Nanobody variants against a PABC domain-containing protein

Target, a PABC domain-containing protein from flowering plants (Mesangiospermae), possibly a single domain of it: MDNNNMPLPIGALASNLANTSPEQQRTMLGENLYPLVEKLEVESAAKVTGILLEMDQTEVLHLLASPEALEAKVAEAIDVLRSVAVGGAAEQLASLNLS

Starting nanobody: EVQLVESGGGVVQPGGSLRLSCAASGFTFGRNKMYWYRQAAGIERELIASINILGSTKYVDSVKGRFTISRDNSENTMYLQMNSLRAEDTGLYYCAKAPFQEFGVPGGETGVPDVWGQGTLVTVSS

Folding the sequences together gives this model.
């Protein structure tokens, strides 16, 4: 039972999710998240949205209803992406060392 | 070359503990959602725990409170701490990863791993 007191049409989204498959639920949540994430992070919006979709549905709905929570979580996701990019270079070097 | 290598399996008495390790190489570990699966006799391979790139964890009911998944990105290693082991936990334990999917990629996440480890055998018997 979801009692998140949303003042936006997010409540209608939550109700619609109950009648859809998990794959359709991911798509519905992503379609609502993506334009909001894009306003915060243009170049990596698809990646950031993908990261946010790894969270529980209840948390994602909270992000849709709270701009402050969304900004914070987007920043966290960007930090992960930046750390991964640096780690990617290190893993590339590690692969060479295995030869 | 992308590899996952499990270790830490063995024989243990009921009520005992084991810690499994999954060493990863050849890919960006921190950009991947990681999984533990197990396969017991007469049962299809079962997802038992997952950990996403933000560190959030999920468990099937049968292992909640007894098993703990964790990851150490600096060591490219995932772990499964198994406590209060029972006979029904006997099986082959696999680590796996699935491709991280950007939003808008056709097919979306399927929950089907693209890389599997070889498995490590856990036997719980008196």
């Amino acid at each position: 039972m979801d009692n998140n007191n949303m003042p936006l049409p997010i409540g209608a989204l939550a109700s619609n999710l109950a009648n859809t498959s998990p794959e359709q639920q991911r798509t519905m949540l992503g379609e609502n998240l993506y334009p909001l994430v894009e306003k915060l992070e243009v170049e990596s919006a698809a990646k950031v949205t993908g990261i946010l979709l790894e969270m529980d549905q209840t948390e994602v709905l909270h992000l849709l209803a709270s701009p402050e929570a969304l900004e914070a979580k987007v920043a966290e996701a960007i930090d992960v992406l930046r750390s991964v990019a640096v780690g990617g270079a290190a893993e590339q070097l590690a692969s060479l060392n295995l030869s | 070359e992308v590899q996952l290598v499990e270790s830490g399996g063995g024989v243990v008495q009921p009520g005992g503990s084991l810690r499994l390790s999954c060493a990863a190489s050849g890919f960006t570990f921190g950009r991947n959602k990681m999984y533990w699966y197990r396969q017991a006799a007469g049962i299809e391979r079962e997802l038992i725990a997952s950990i996403n790139i933000l560190g959030s964890t999920k468990y099937v009911d049968s292992v909640k409170g007894r098993f703990t998944i964790s990851r150490d990105n600096s060591e490219n290693t995932m772990y499964l701490q198994m406590n209060s082991l029972r006979a029904e936990d006997t099986g082959l334990y696999y680590c796996a990863k699935a491709p991280f999917q950007e939003f808008g990629v056709p097919g979306g996440e399927t929950g089907v791993p693209d890389v599997w480890g070889q498995g490590t055998l856990v036997t719980v018997s008196s």

The site is mostly helical. Target G50 and I51 form a nonpolar centre, flanked by the charged K47, E54 and D56. The nanobody's CDR3 covers the side running from target R26 and Y34 to I51, CDR2 lies against I51, E54 and M55, and CDR1 reaches V84. Both chains are numbered sequentially, without an antibody scheme. All structures and binding changes here come from computation, and none has been measured at the bench.

1. The starting design is the first running best, and E102W replaces a CDR3 glutamate that lies against target K47 and forms a salt bridge with it. The edit is expected to hurt binding. No reliable pose emerges, plausibly because a bulky, neutral indole cannot replace the charge pair.

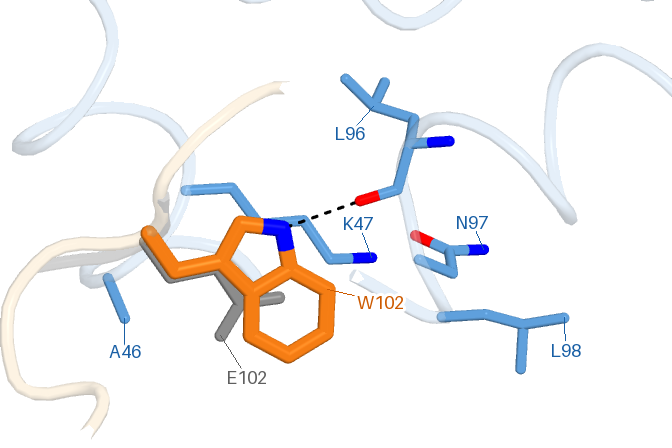
Binder edit E102W, with the old side chain in gray, the new one in orange, and target residues including A46, K47 and L96 in blue. The close-ups each come from a single predicted structure, whose polar contacts are dashed; a bond that most other predictions lack is treated as absent in the text.

2. E102Y puts tyrosine in place of the same partner of target K47. This too is expected to hurt, and the nanobody's placement is uncertain. Tyrosine can hydrogen bond but is uncharged, so both results suggest that the lysine prefers a carboxylate to a ring.

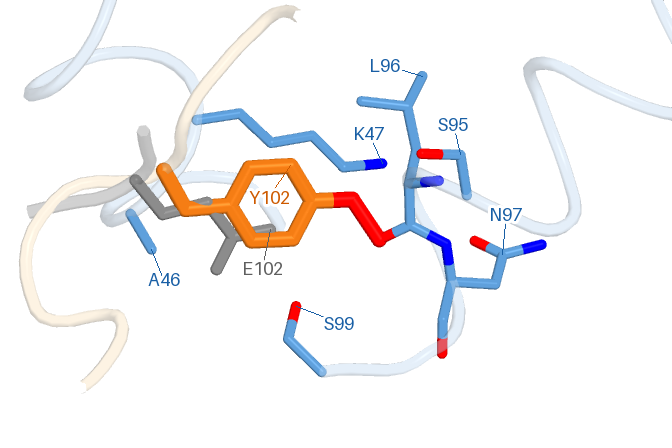
E102Y with target A46, K47, L96 and N97.

3. R31V changes a CDR1 arginine touching target V84, while L54F changes a CDR2 leucine resting on target I51, M55 and E76. Predicted binding holds level, and neither edit is kept. The valine only grazes target V80, L81 and V84, whereas the phenylalanine retains the leucine's contacts and adds target K73. Binder K33 loses its salt bridge to target E54 and binder N52 its packing there, so gains and losses may cancel.

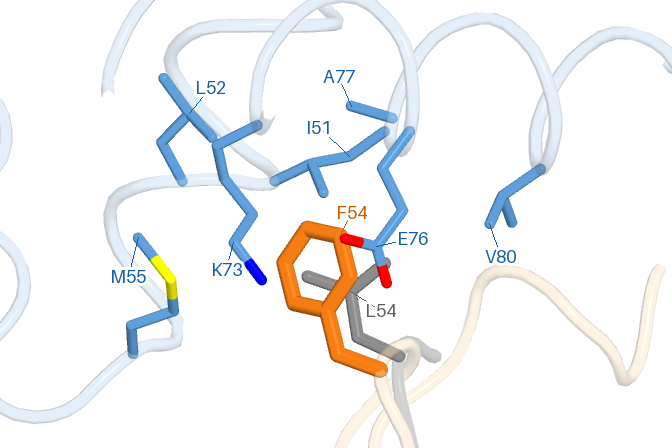
L54F among target I51, M55, K73 and E76.

4. I53L moves the branch point of a CDR2 side chain seated on target I51 and V80. It is expected to make little difference, so isoleucine stays. The leucine keeps target I51 and trades V80 for E54, which binder N52 stops packing against. An aliphatic group of the same size apparently serves about equally well.

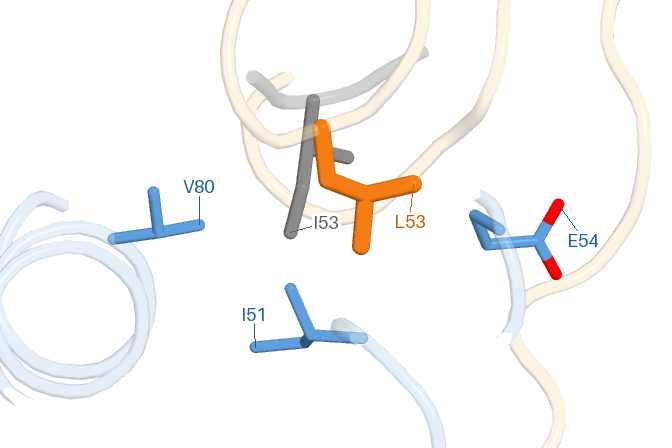
I53L beside target I51, E54 and V80.

5. L54E puts an acid where leucine meets target I51, M55 and E76. With it, F103Q removes a CDR3 ring lodged among target G30, E31, Y34, T49 and L53, at a residue whose backbone hydrogen bonds to that of target A46. Together they are expected to hurt. The complex has no dependable geometry; polar groups probably suit these largely nonpolar contacts poorly, though the two effects cannot be separated.

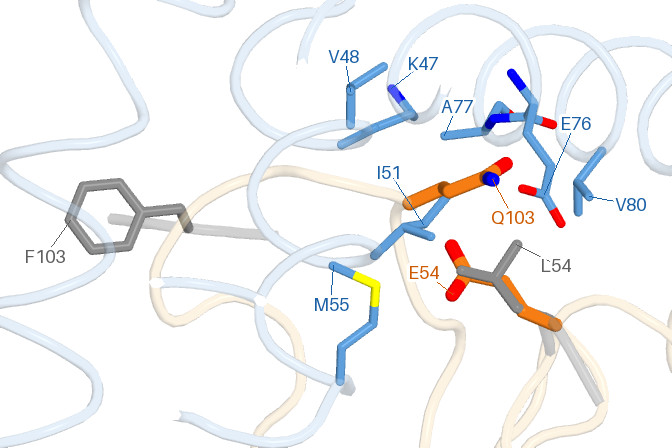
F103Q and L54E, laid onto the earlier design's pose, with target K47, I51, M55 and E76.

6. With I53Y, an aromatic ring replaces the isoleucine on target I51 and V80. The change is expected to hurt, and it leaves the binding mode unresolved. Since leucine is tolerated here, tyrosine may be too large or too polar for the space.

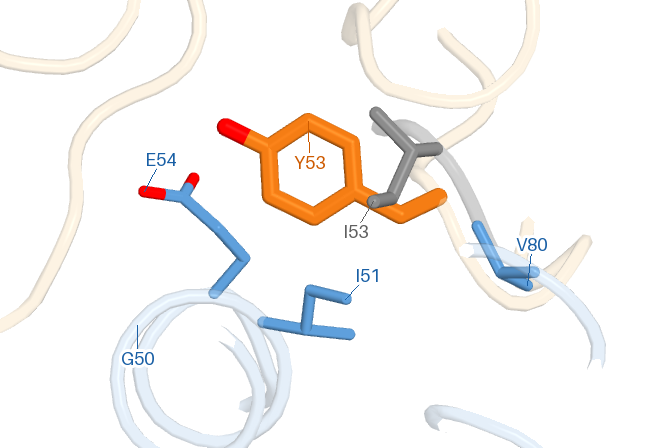
I53Y near target G50, I51, E54 and V80.

7. T28R swaps a CDR1 threonine touching target V84 for a long, positively charged side chain. No real change in binding is expected, and the edit is set aside. The arginine merely brushes target A85, suggesting that the threonine's contact contributes little.

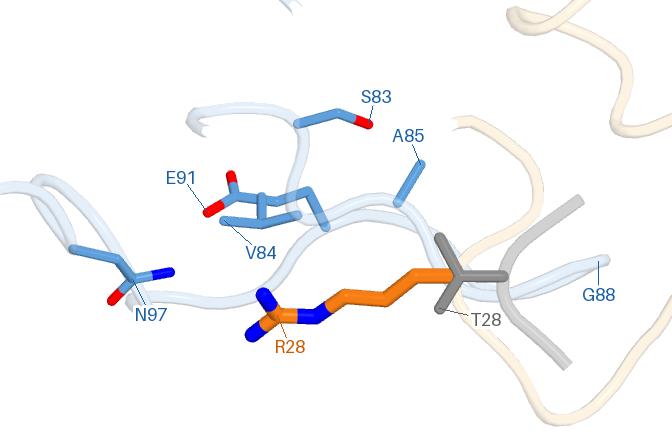
T28R with target S83, V84, A85 and G88.

8. Q101V alters a CDR3 residue that hydrogen bonds to target R26 through its backbone. The edit is expected neither to help nor to hurt, and glutamine remains. Valine makes only glancing contact with target R26 and G50, while binder R31 gains a hydrogen bond to the backbone of target L81, perhaps offsetting the lost bond.

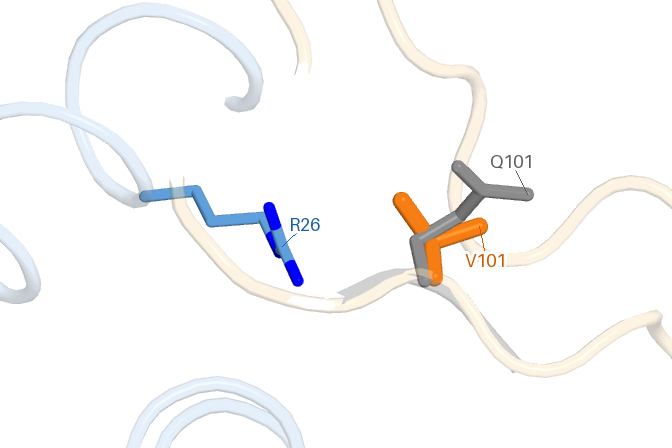
Q101V next to target R26.

9. G107T adds a side chain to a CDR3 glycine that has no consistent target contact. Predicted binding is about the same, so the running best stands. The threonine finds no partner either. Binder K33 loses its salt bridge to target E54, which suggests that this pair is dispensable.

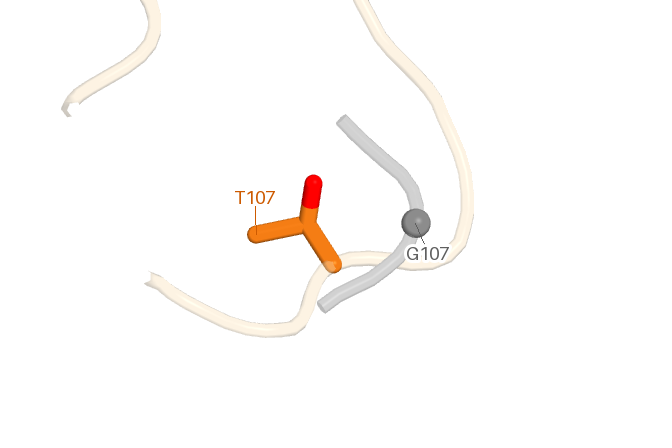
G107T, with no target residue close enough to draw.

10. K33S shortens the CDR1 lysine paired with target E54, and F103L replaces the ring lying against target Y34, T49 and their neighbours. This variant is expected to hurt. It cannot be placed with confidence. Leucine may fill the ring's space incompletely, but neither edit is tested alone.

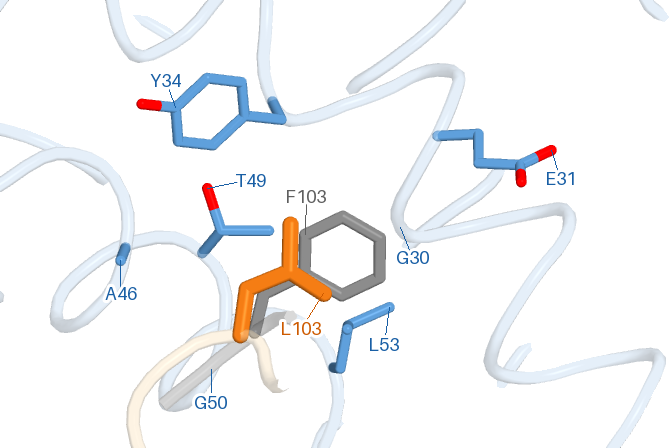
F103L among target G30, E31, Y34, T49 and L53.

11. F29L trims a CDR1 phenylalanine that makes no lasting contact with the target. Binding is expected to be essentially unaffected, and the edit is not retained. The leucine also stays off the interface, which probably accounts for the indifference.

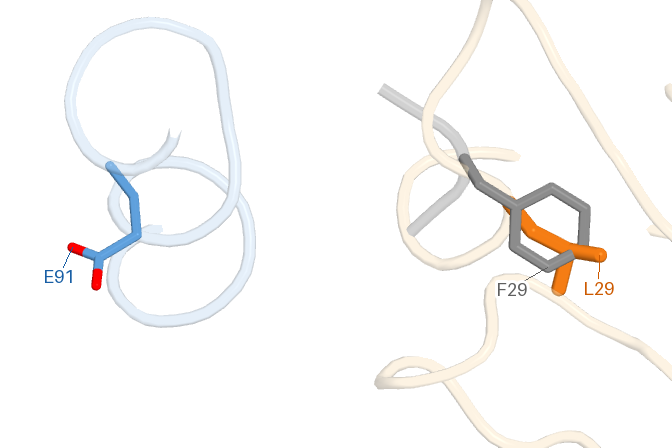
F29L with target E91.

12. T28I replaces the threonine on target V84, and N52T replaces a CDR2 asparagine that leans on target E54 and hydrogen bonds to its backbone. The pair is expected to help, and this variant becomes the running best. Binder I28 has no stable contact here. Binder T52 still touches target E54, and binder I53 now both packs against that glutamate and bonds to it through its own backbone, while the salt bridge from binder K33 disappears. CDR2 may be better seated, although the gain cannot be assigned to either edit.

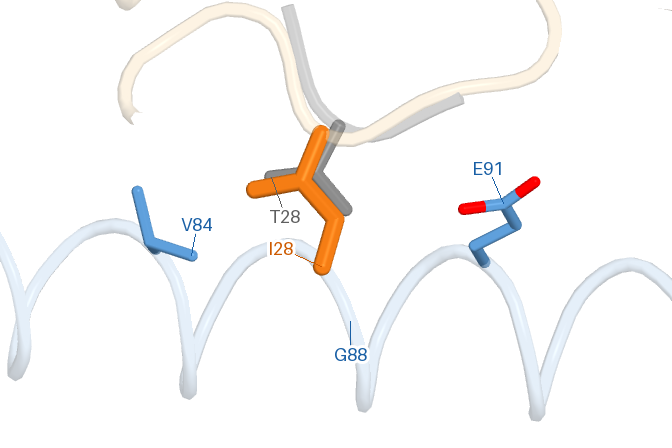
T28I near target V84, G88 and E91.

13. T52Y enlarges the new threonine beside target E54, while F103E puts a carboxylate where the ring contacts target T27, G30, E31, Y34, T49 and L53. The combination is expected to hurt badly. No credible pose results. Burying an acid near target E31 and crowding CDR2 are both plausible causes.

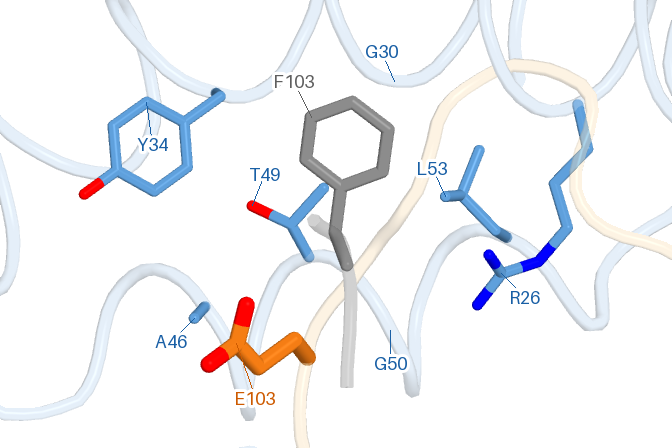
F103E, laid onto the earlier design's pose, with target R26, G30, Y34, T49 and L53.

14. F100L exchanges a CDR3 phenylalanine, currently resting on target K47 and I51, for a smaller aliphatic residue. This is expected to help greatly, and the edit joins the running best. Leucine keeps both contacts and adds target G50, which the ring also touches in the starting design. Glycine leaves the helix backbone exposed, and leucine may fit that shallow surface more snugly than a rigid ring, though the contacts alone hardly explain so large a gain.

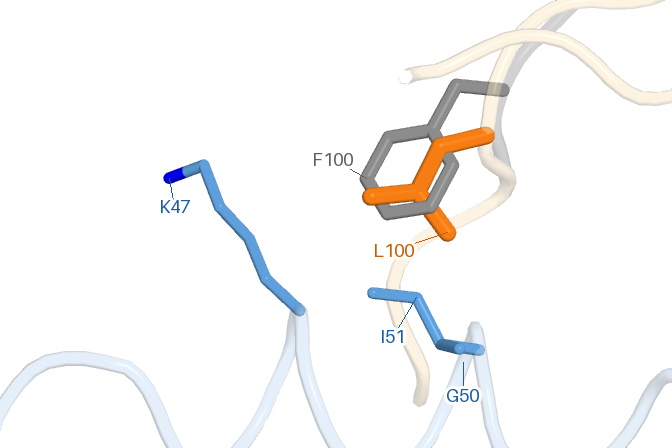
F100L against target K47, G50 and I51.

15. R31L removes the charge from a CDR1 residue that now touches target L81. The edit is expected to help and is carried into the running best. Leucine settles on target V84, and in CDR3 binder T110 gains contact with target R26. A nonpolar side chain probably suits this hydrophobic stretch of helix. The valine of variant 3 may be too short, though it comes with another edit and a different background.

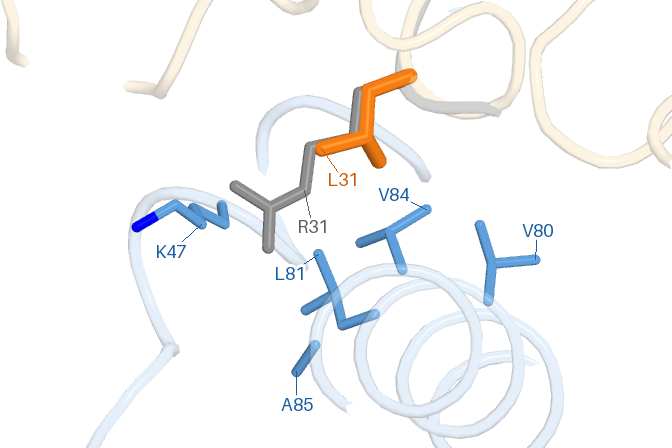
R31L beside target V80, L81, V84 and A85.

16. L54R introduces a positive charge at the CDR2 leucine, which now lies on target I51, E76 and A77. It is expected to hurt severely. The arginine touches target I51 and M55 and forms a salt bridge with E76, but it also comes close to the like-charged K73. Packing is lost between binder K33 and target E54, and between binder T110 and target R26. Repulsion and the cost of desolvating a charge likely outweigh the new ion pair.

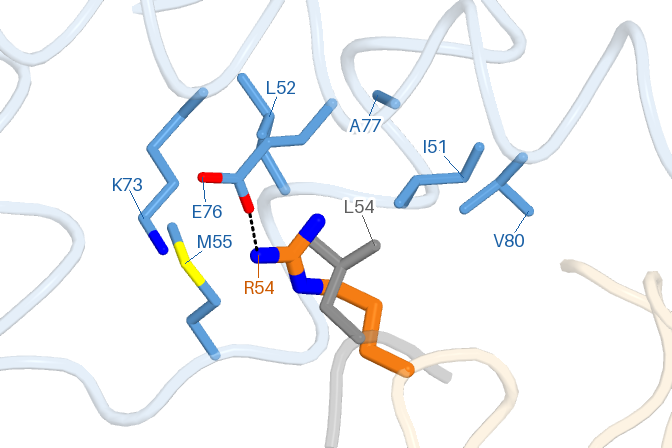
L54R among target I51, M55, K73 and E76.

17. L100W enlarges the leucine on target K47, G50 and I51, and E102M neutralizes the glutamate that touches target A46 and pairs with K47. Jointly, the edits are expected to hurt. Tryptophan keeps the leucine's contacts, adds target L96 and hydrogen bonds to the backbone of G50, while methionine meets target A46, K47, L96 and N97. Binder I28 and I53 gain contacts too, but the salt bridge is gone, and binder Q101 and T110 no longer pack against target R26. The broader footprint apparently fails to repay those losses.

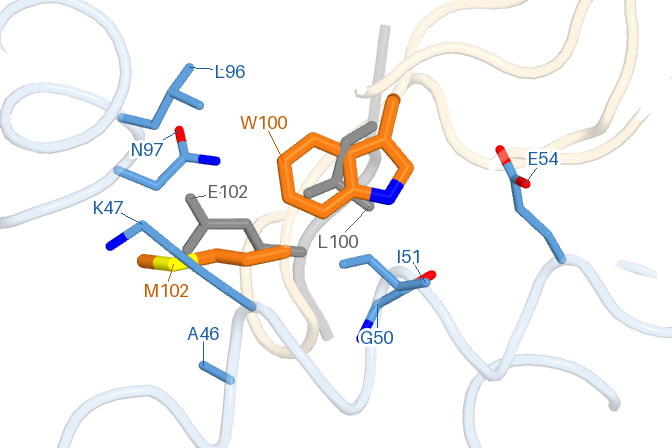
E102M and L100W with target A46, K47, G50, I51 and L96.

18. G30S adds a side chain to a CDR1 glycine that skims target V80, and L100V shortens the leucine spanning target K47, G50 and I51. The variant is expected to hurt, leaving the running best unchanged. Serine lightly touches target V80 and V84, and valine retains only target I51. Lost reach is a reasonable explanation, although the serine may share responsibility.

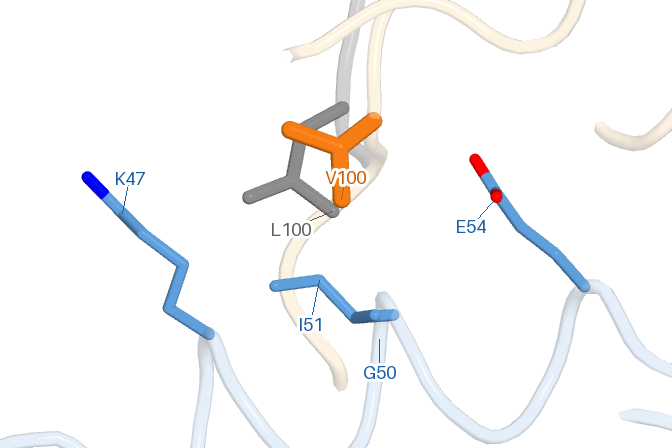
L100V with target K47, G50, I51 and E54.

The best design overall is variant 15, which carries T28I, R31L, N52T and F100L. Its interface is modelled with confidence, and it is predicted to bind far better than the start.

Final nanobody: EVQLVESGGGVVQPGGSLRLSCAASGFIFGLNKMYWYRQAAGIERELIASITILGSTKYVDSVKGRFTISRDNSENTMYLQMNSLRAEDTGLYYCAKAPLQEFGVPGGETGVPDVWGQGTLVTVSS

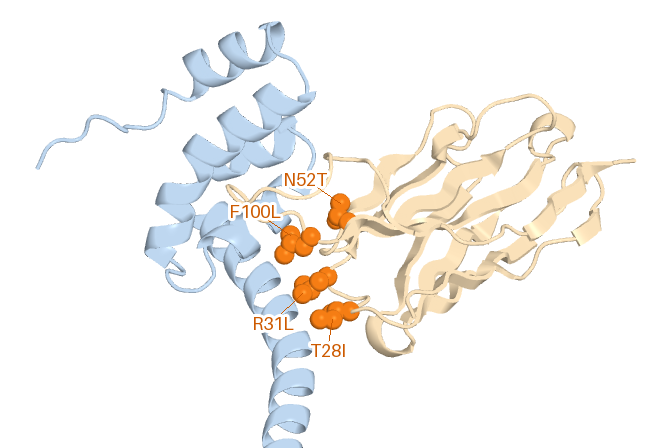
The whole final complex, with the target in pale blue, the binder in pale orange and the side chains that differ from the start as orange spheres.

Against this target, the predictions favor closely fitted hydrophobic side chains with a well-placed acid alongside. In CDR3, the clearest preference is for leucine at binder position 100, across target K47, G50 and I51. Phenylalanine does much worse there, and variants containing tryptophan or valine also lose ground. Binder E102 is best left paired with target K47, and binder F103 left aromatic against target Y34, T49 and L53, although that ring is only ever changed alongside another edit.

In CDR2, the predictions favor medium-sized aliphatic residues at binder positions 53 and 54, covering target I51, with phenylalanine apparently tolerated at 54. Binder T52 beside target E54 is favored jointly with binder I28, and binder K58 keeps a salt bridge to target D56 whose value is untested. In CDR1, leucine is preferred to arginine at position 31, facing target V84. The binder changes to avoid are tyrosine at 53, charge at 54 (arginine most clearly), aromatics at 102, and probably smaller or polar residues at 103.